# Reading an acidic strand: a nanobody on a lipoyl-binding domain from *Moraxella catarrhalis*

## The surface under the binder

The patch this binder covers is a ridge of strands and loops where acidic side chains alternate with greasy ones. It belongs to a lipoyl-binding domain-containing protein from *Moraxella catarrhalis*, and the chain shown may be one domain of it.

Target sequence: MAEIKAPVFPESVQDGTIVEWHVAEGEAVSRDQLLAEVETDKVVLEIVAPDDGVITSIVKNVDDTVLSAEVVAIFEAGASASAGEAPSKDGELSKDEADKGTTIDPASVAAPVQPITHF

The binder is a nanobody, a single antibody domain that reaches its target mainly through three loops, CDR1 to CDR3.

Starting binder: QVQLQESGGGLVQAGGSLRLSCAASGRLFRLMTMGWYRQAPGKERELVATIDSDGDDDYADSVRGRFTIARDNAKNTVYLQMNSLNPEDTAVYYCNAKLLYYPTGYVREYWGQGTQVTVSS

Predicted structure:
Amino acid sequence: MAEIKAPVFPESVQDGTIVEWHVAEGEAVSRDQLLAEVETDKVVLEIVAPDDGVITSIVKNVDDTVLSAEVVAIFEAGASASAGEAPSKDGELSKDEADKGTTIDPASVAAPVQPITHF
Amino acid sequence: QVQLQESGGGLVQAGGSLRLSCAASGRLFRLMTMGWYRQAPGKERELVATIDSDGDDDYADSVRGRFTIARDNAKNTVYLQMNSLNPEDTAVYYCNAKLLYYPTGYVREYWGQGTQVTVSS
């Protein structure tokens, strides 16, 4: 469980009022998705999802007062939602020094602009 | 989502007056910078007047002294009073709203569909 917080307010702003929620409890959200809007004296504050996940509880509702960095909702972040879905084998780029048999060929032209050495 | 609806356009004789209105939806009207733009046939859309959330107004030089922008936050409405109209004021007039978001500084912009003003000589 993680906390969704209001942003840190500018120094001239002490509080705000939630005017709209764009998502409901139980709804899946994406990183940086706009979740709610907060009216203040001069600007609208954005409340966005910090990561992919599911909203489990809305702590501050429409018309509630919100303070700087206050918790407004609880969400369950996707634990395996790391950005790397690419099952890369490793950035090994070295040719094959493992064979050590022909180790010492200093291939100058192989200044190796060929990332596609294996199909 | 904010929707803007203009009204008050029409045909008027040179030297006459019109008052345009723009009704906005939503709760955030008092934080919006409201504006009027116009576009005459074959010309680019140009700014006519703006009024910010503090009520500070500003005008294009071509309309200063003849046009007045005002807002009524209780009615979610911005007005453009146009006096001493001349044929060069003929255009489609568009309502515009800008809303500043924090912390990104993103400005969300909304446009109405426009209202025709025609000034005959």

Residues are numbered sequentially along each chain, not by an antibody scheme. Everything here about structure or binding is the output of a model; none of it has been measured at the bench.

On the target, the strands supply Val19, Glu37, Glu39, Val44, Leu45, Glu46 and Asp63, with Pro10, Leu34, Lys42 and Val43 in nearby loops. In the starting model, the binder's CDR1 lies over Val19, Glu39 and Asp63, while CDR3 runs along Val43 to Glu46. CDR2 contributes a salt bridge from Asp54 to the target's Lys42.

Each trial makes one swap in the template, the best design so far. A swap predicted to improve binding joins the template; any other is dropped.

## Tyr102, along the Val43–Glu46 strand

Trial 1 is Y102H, in CDR3. Tyr102 rests against the target's Pro10, Val43 and Leu45, and its backbone hydrogen-bonds to the backbones of Val44 and Glu46. Should the binder carry Y102H, its affinity for the target is predicted to fall. The model settles on no dependable placement, so there are no new contacts to read. Histidine's smaller, more polar ring probably fills this greasy spot less well. The template stays as it was.

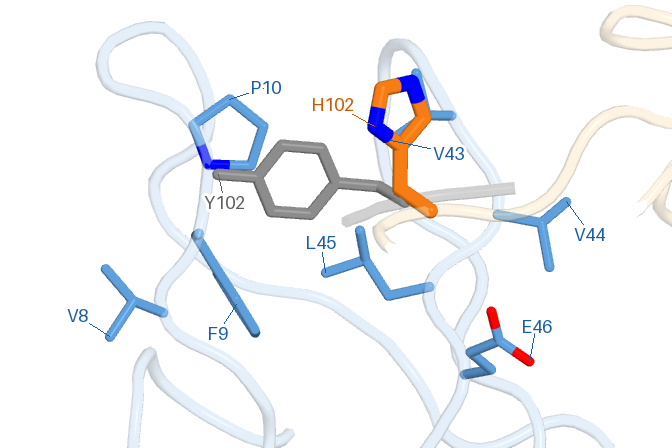
Y102H beside the target's Val43, Val44 and Leu45, with the old side chain in gray, the new one in orange and target residues in blue. In every panel, a dashed line is a polar contact in that particular model; the text follows the consensus of the predictions, so the two can differ.

Trial 2 tries Y102V at the same position, against the same contacts. Affinity of the binder for the target following Y102V, with the template as reference, is predicted to decrease sharply. Again the placement is uncertain. Valine is greasy but much smaller than tyrosine, so lost reach is a likely reason. The swap is dropped.

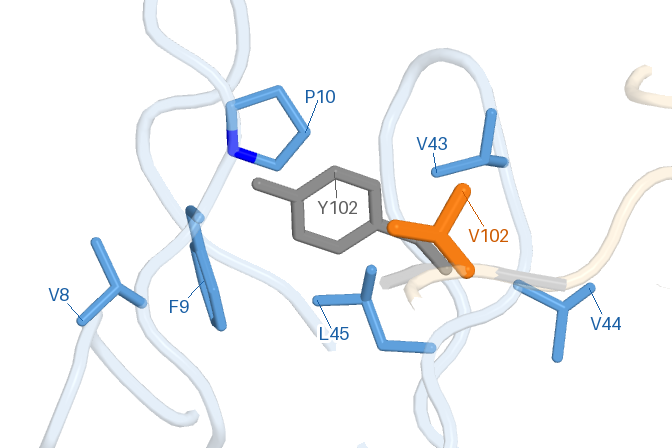
Y102V beside the target's Pro10, Val43 and Leu45.

## Residue 31, at the tip of CDR1

Trial 3 is L31H. Leu31 sits against the target's Lys42 and Val43. L31H on the binder: predicted binding up vs. the template. His31 now hydrogen-bonds to Glu39 and lies against Glu39 and Val44. The whole pose shifts: Leu28 also reaches Glu37, while Leu100 and Tyr102 each lose a backbone hydrogen bond, to Val44 and Glu46 respectively. A polar ring probably suits acidic Glu39 better than leucine would. L31H joins the template.

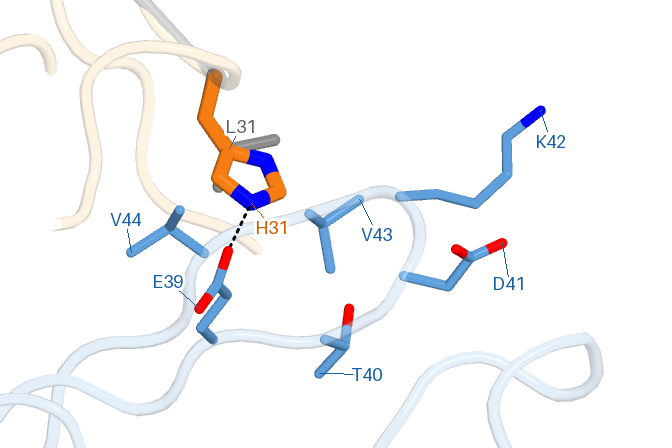
L31H beside the target's Glu39, Lys42, Val43 and Val44, with the old binder laid onto the new pose.

## Along CDR3, from Leu99 to Arg108

Trial 4 is Y101R. In the new template, Tyr101 hydrogen-bonds to the target's Glu37 and packs against Glu37, Val44 and Glu46. With Y101R, predicted binding comes out far weaker than for the template. Yet Arg101 touches the same residues and gains a salt bridge with Glu37. Leu28 loses its contact with Glu37, but the contacts as a whole don't explain so large a drop. The template is unchanged.

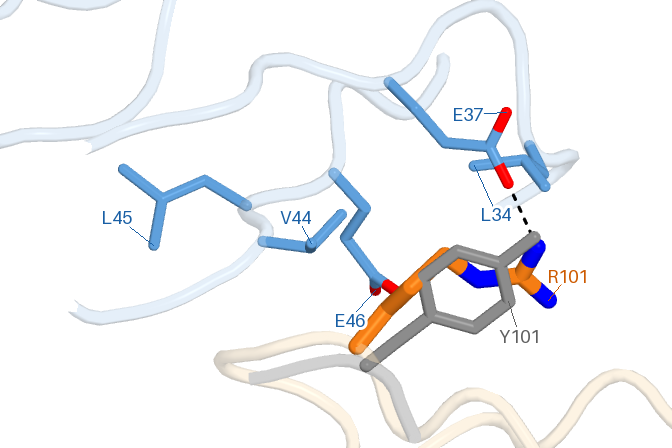
Y101R beside the target's Glu37, Val44 and Glu46.

Trial 5 puts the opposite charge there, Y101E, replacing the same tyrosine contacts. Following Y101E, the binder–target complex shows severely impaired binding in the model. Glu101 still reaches Glu37, Val44 and Glu46, but its negative charge now sits close to two more. Repulsion probably contributes, though the arginine result suggests that charge is not the whole story. This swap is not kept either.

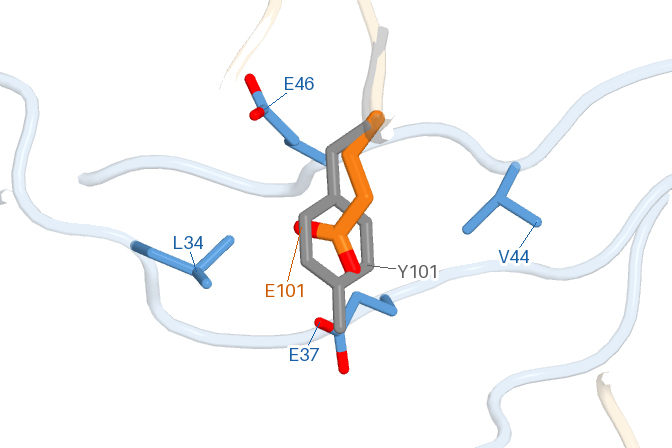
Y101E beside the target's Glu37, Val44 and Glu46, with the old binder laid onto the new pose.

Trial 6 is G105D. Gly105 has no lasting contact with the target. According to the prediction, G105D makes the binder worse at holding the target. Asp105 finds no partner either, and the pose moves. The contacts offer no direct explanation; an added acid near an acidic surface may be unhelpful. The template stands.

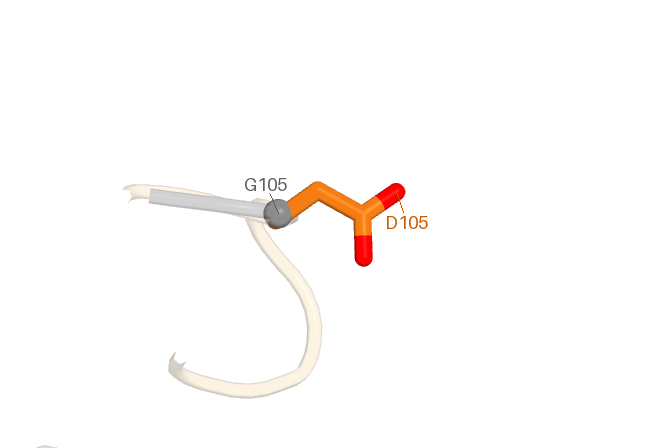
G105D in CDR3, with no target residue close enough to be drawn.

Trial 7 is T104W. Thr104 only grazes the target's Glu46 in the template. Should the binder carry T104W, its affinity for the target is predicted to fall steeply. Trp104 has no lasting hold on the target, and the pose shifts. Tryptophan is far bulkier than threonine, so it may simply not fit there. The swap is set aside.

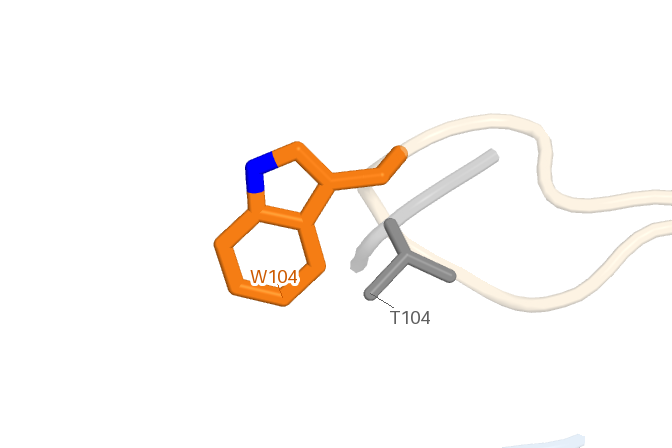
T104W in CDR3, with the old binder laid onto the new pose and no target residue close enough to be drawn.

Trial 8 is L99G. Leu99 packs against the target's Val44. Affinity of the binder for the target following L99G, with the template as reference, is predicted to decrease by a wide margin. The model gives no trustworthy placement. Glycine has no side chain to cover Val44, which probably costs a greasy contact. Leu99 remains in the template.

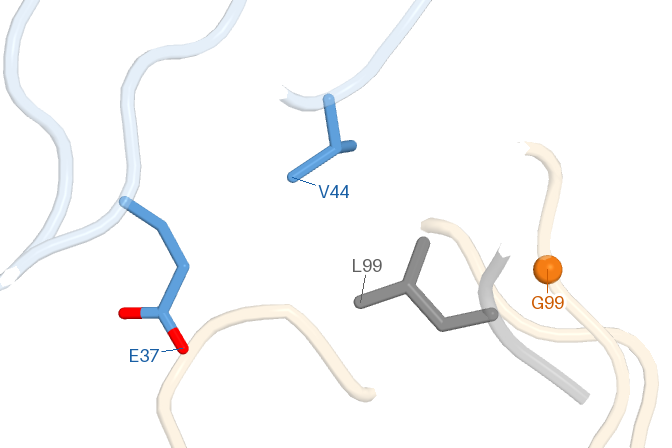
L99G beside the target's Glu37 and Val44.

Trial 9 returns to Thr104 and its slight touch on Glu46, this time with T104H. T104H on the binder: predicted binding down vs. the template. His104 does form a hydrogen bond to Glu46, and Tyr102 regains its backbone hydrogen bond to that residue. These gains don't account for the drop, which may reflect costs elsewhere in the shifted pose. Thr104 stays.

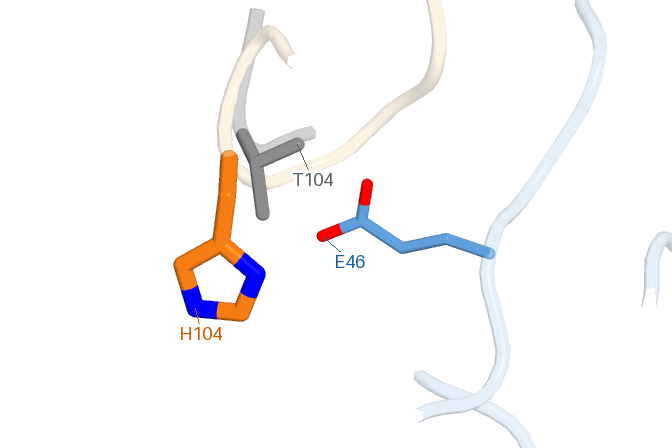
T104H beside the target's Glu46, with the old binder laid onto the new pose.

Trial 10 is R108V. Arg108 lightly brushes the target's Leu34. With R108V, predicted binding comes out weaker than for the template. Val108 makes no lasting contact, and the pose shifts. Losing a positive charge near so many acidic residues is a plausible reason. The template keeps Arg108.

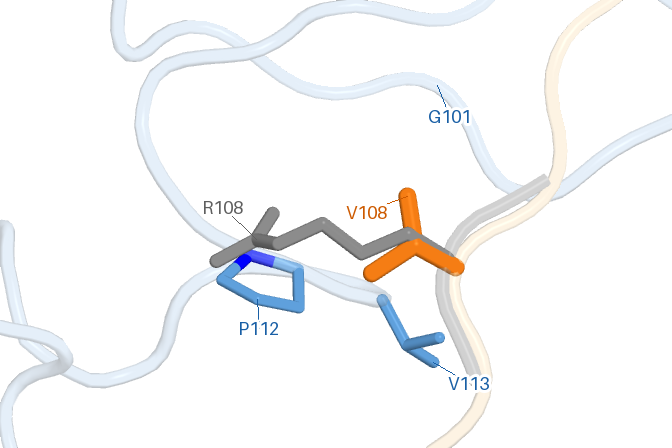
R108V near the target's Gly101, Pro112 and Val113, with the old binder laid onto the new pose.

## Leu28 in CDR1, then CDR3 again

Trial 11 is L28M. Leu28 nestles among the target's Val19, Glu37, Glu39 and Val44. Following L28M, the binder–target complex shows strongly impaired binding in the model. No reliable placement emerges, so the contacts can't say why. Both side chains are greasy, which hints that shape matters here as well as polarity. The swap is dropped.

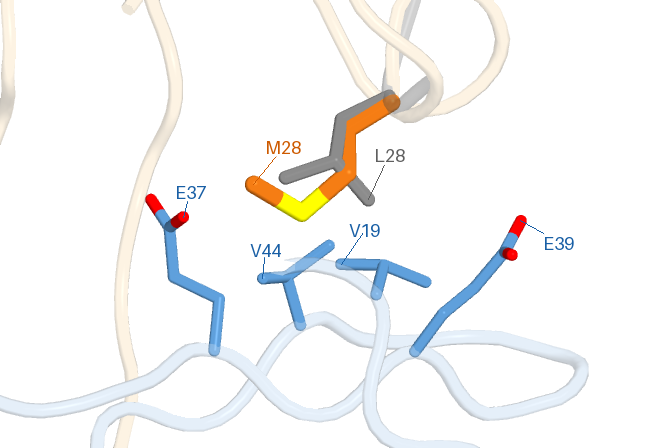
L28M beside the target's Val19, Glu37, Glu39 and Val44, laid onto the earlier design's pose.

Trial 12 is Y101S, again replacing the tyrosine that hydrogen-bonds to Glu37 and packs against Glu37, Val44 and Glu46. According to the prediction, Y101S makes the binder worse at holding the target. Ser101 keeps Val44 and Glu46, with a hydrogen bond to the latter, but loses Glu37. Elsewhere Pro103 meets Pro7, and Arg108 forms a salt bridge with Glu37. These additions evidently don't compensate in the model, probably because serine is too small to replace the aromatic ring. Tyr101 stays.

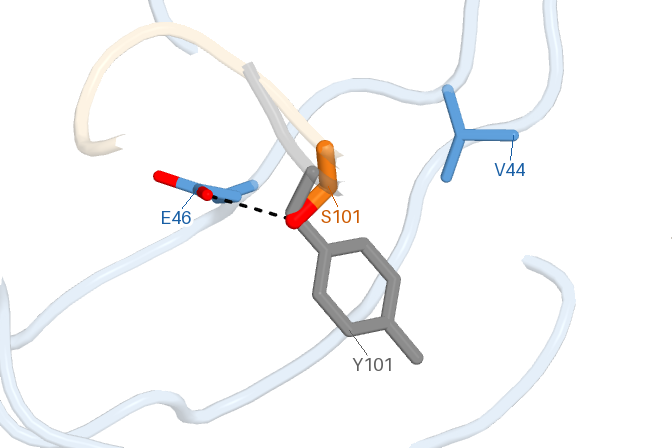
Y101S beside the target's Val44 and Glu46, with the old binder laid onto the new pose.

Trial 13 is T104P, at the position that just grazes Glu46. Should the binder carry T104P, its affinity for the target is predicted to drop a long way. Pro104 has no lasting contact, and the pose shifts. Proline is rigid, so it may bend the loop away from its preferred shape. The template is untouched.

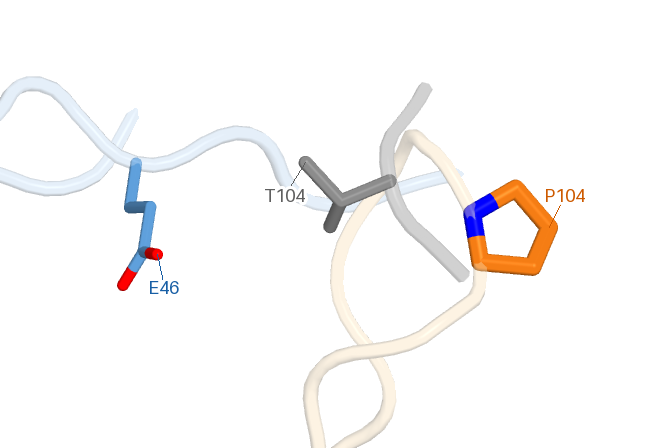
T104P beside the target's Glu46.

Trial 14 is Y102D. In the current template, Tyr102 lies against the target's Val43 and Leu45, with a backbone hydrogen bond to Val44. Affinity of the binder for the target following Y102D, with the template as reference, is predicted to decrease. Asp102 keeps Val43 and the backbone bond but loses Leu45. A small, charged side chain is probably a poor match for greasy neighbors. Tyr102 is retained.

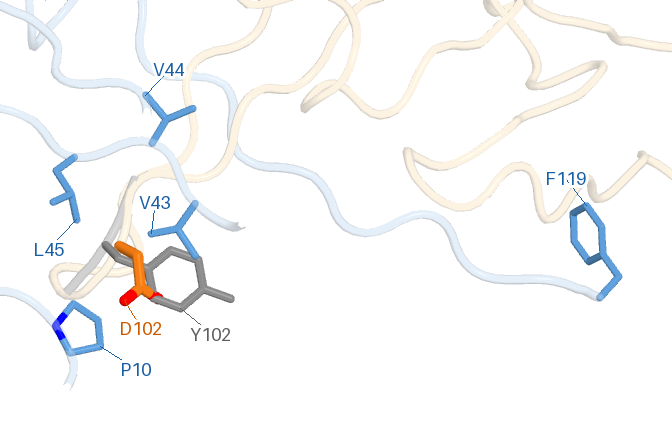
Y102D beside the target's Pro10, Val43, Val44 and Leu45.

Trial 15 is G105A, where glycine has no lasting target contact. G105A on the binder: predicted binding down vs. the template. Ala105 makes no contact either, though the pose shifts. The contacts don't explain the loss; glycine's extra backbone freedom may matter to the loop. Gly105 stays.

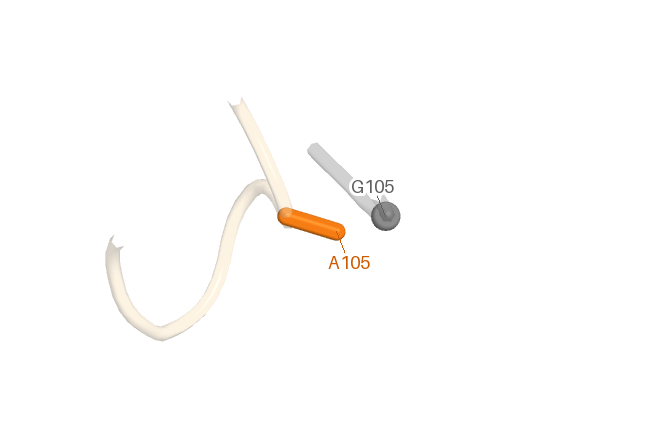
G105A in CDR3, with no target residue close enough to be drawn.

Trial 16 is L100E. Since L31H, Leu100 does little more than brush the target's Val44. With L100E, predicted binding comes out stronger than for the template. Glu100 makes the same faint contact, while Tyr101 now also packs against Leu45. A side chain largely off the target may simply be better polar than greasy. L100E joins L31H in the template.

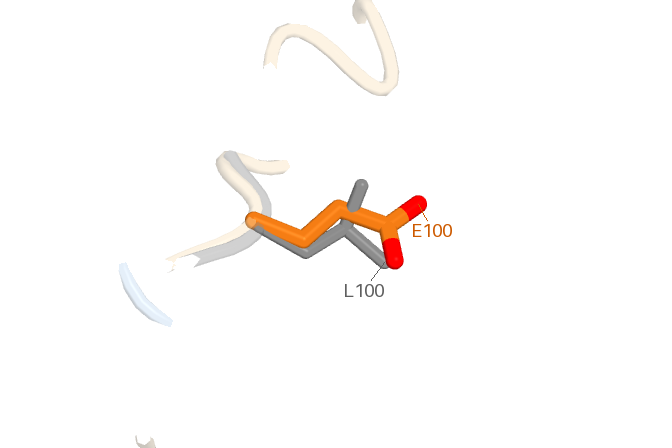
L100E in CDR3, with the old binder laid onto the new pose and no target residue close enough to be drawn.

Trial 17 is Y106R. Tyr106 makes only glancing contact with the target's Glu46 and Thr102. Following Y106R, the binder–target complex shows improved binding in the model. Arg106 forms a salt bridge with Glu46, and the pose shifts. Pairing a positive charge with an exposed acid is the likely benefit. The template now carries L31H, L100E and Y106R.

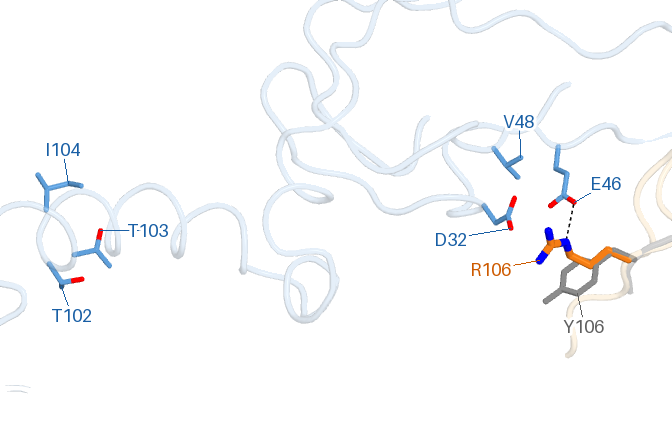
Y106R beside the target's Asp32, Glu46 and Thr102.

Trial 18 is E100Q, which removes the charge from a residue that only skims Val44. According to the prediction, E100Q makes the binder no better or worse at holding the target. Gln100 has the same faint contact. That fits the idea that polarity matters more here than negative charge. With no gain, Glu100 stays.

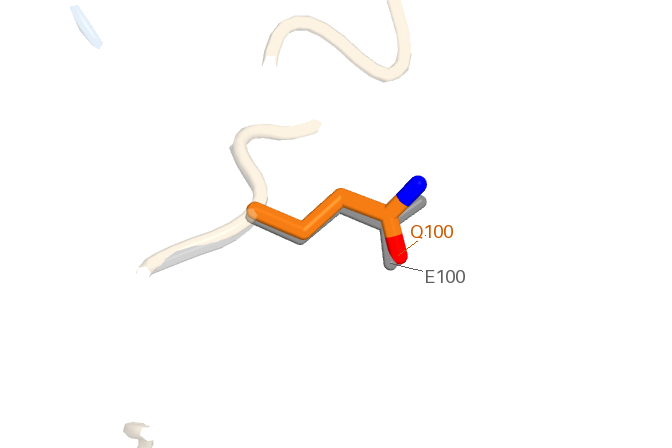
E100Q in CDR3, with the old binder laid onto the new pose and no target residue close enough to be drawn.

## Arg27, at the edge of CDR1

Trial 19 is R27L. Arg27 packs against the target's Val19 and forms a salt bridge with Asp63. Should the binder carry R27L, its affinity for the target is predicted to fall. Leu27 loses both partners, grazing Glu39 instead, and the pose shifts. Leucine can't pair with an acid, which probably explains much of the loss. Arg27 stays.

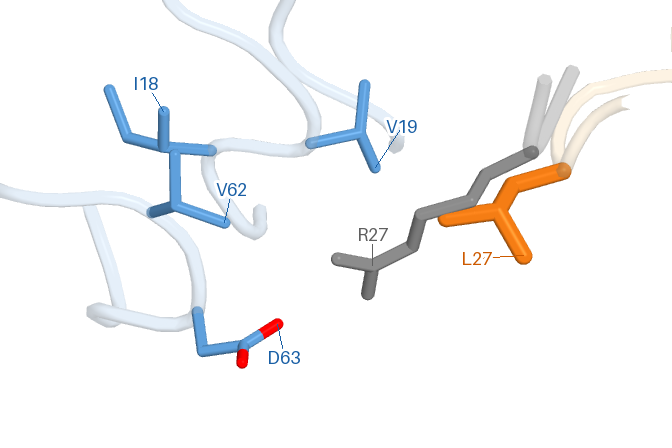
R27L beside the target's Val19, Val62 and Asp63.

## What this target wants from a binder

The best design overall is the starting binder with L31H + L100E + Y106R, and its predicted binding is far better than the start's.

Final binder: QVQLQESGGGLVQAGGSLRLSCAASGRLFRHMTMGWYRQAPGKERELVATIDSDGDDDYADSVRGRFTIARDNAKNTVYLQMNSLNPEDTAVYYCNAKLEYYPTGRVREYWGQGTQVTVSS

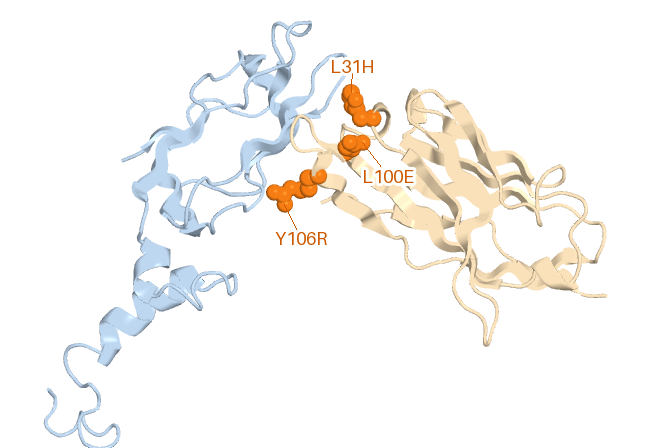
The whole final complex, with the target in pale blue, the binder in pale orange and the side chains that differ from the start as orange spheres.

The predictions favor a binder that answers both halves of this surface, the acids and the greasy strand between them.

For the acids, they favor positive or hydrogen-bonding side chains at particular places: arginine at 27 for Asp63, histidine at 31 for Glu39, and arginine at 106 for Glu46. Arg108 also seems worth keeping, and in the final model it too pairs with Glu46. Arg30 forms a salt bridge with Glu39, but no trial tests it.

For the greasy strand, they favor leucine at 28 and 99 and tyrosine at 101 and 102. Every replacement tried at the two tyrosines is predicted to weaken binding, whether it is smaller, acidic or, at 101, positively charged. Arg101 is a useful caution: a new salt bridge doesn't guarantee a better binder if it costs an aromatic ring.

Position 100, mostly off the target, does better in the model with glutamate than with leucine, and glutamine looks equivalent. Thr104 and Gly105 touch the target little or not at all, yet every swap tried there is predicted to hurt. The reason is unclear, but loop shape is a fair suspect, so the predictions favor leaving both alone.

What to avoid, on this evidence, is acid close to Glu37 and Glu46, small side chains in place of the tyrosines, and bulk or rigidity at 104.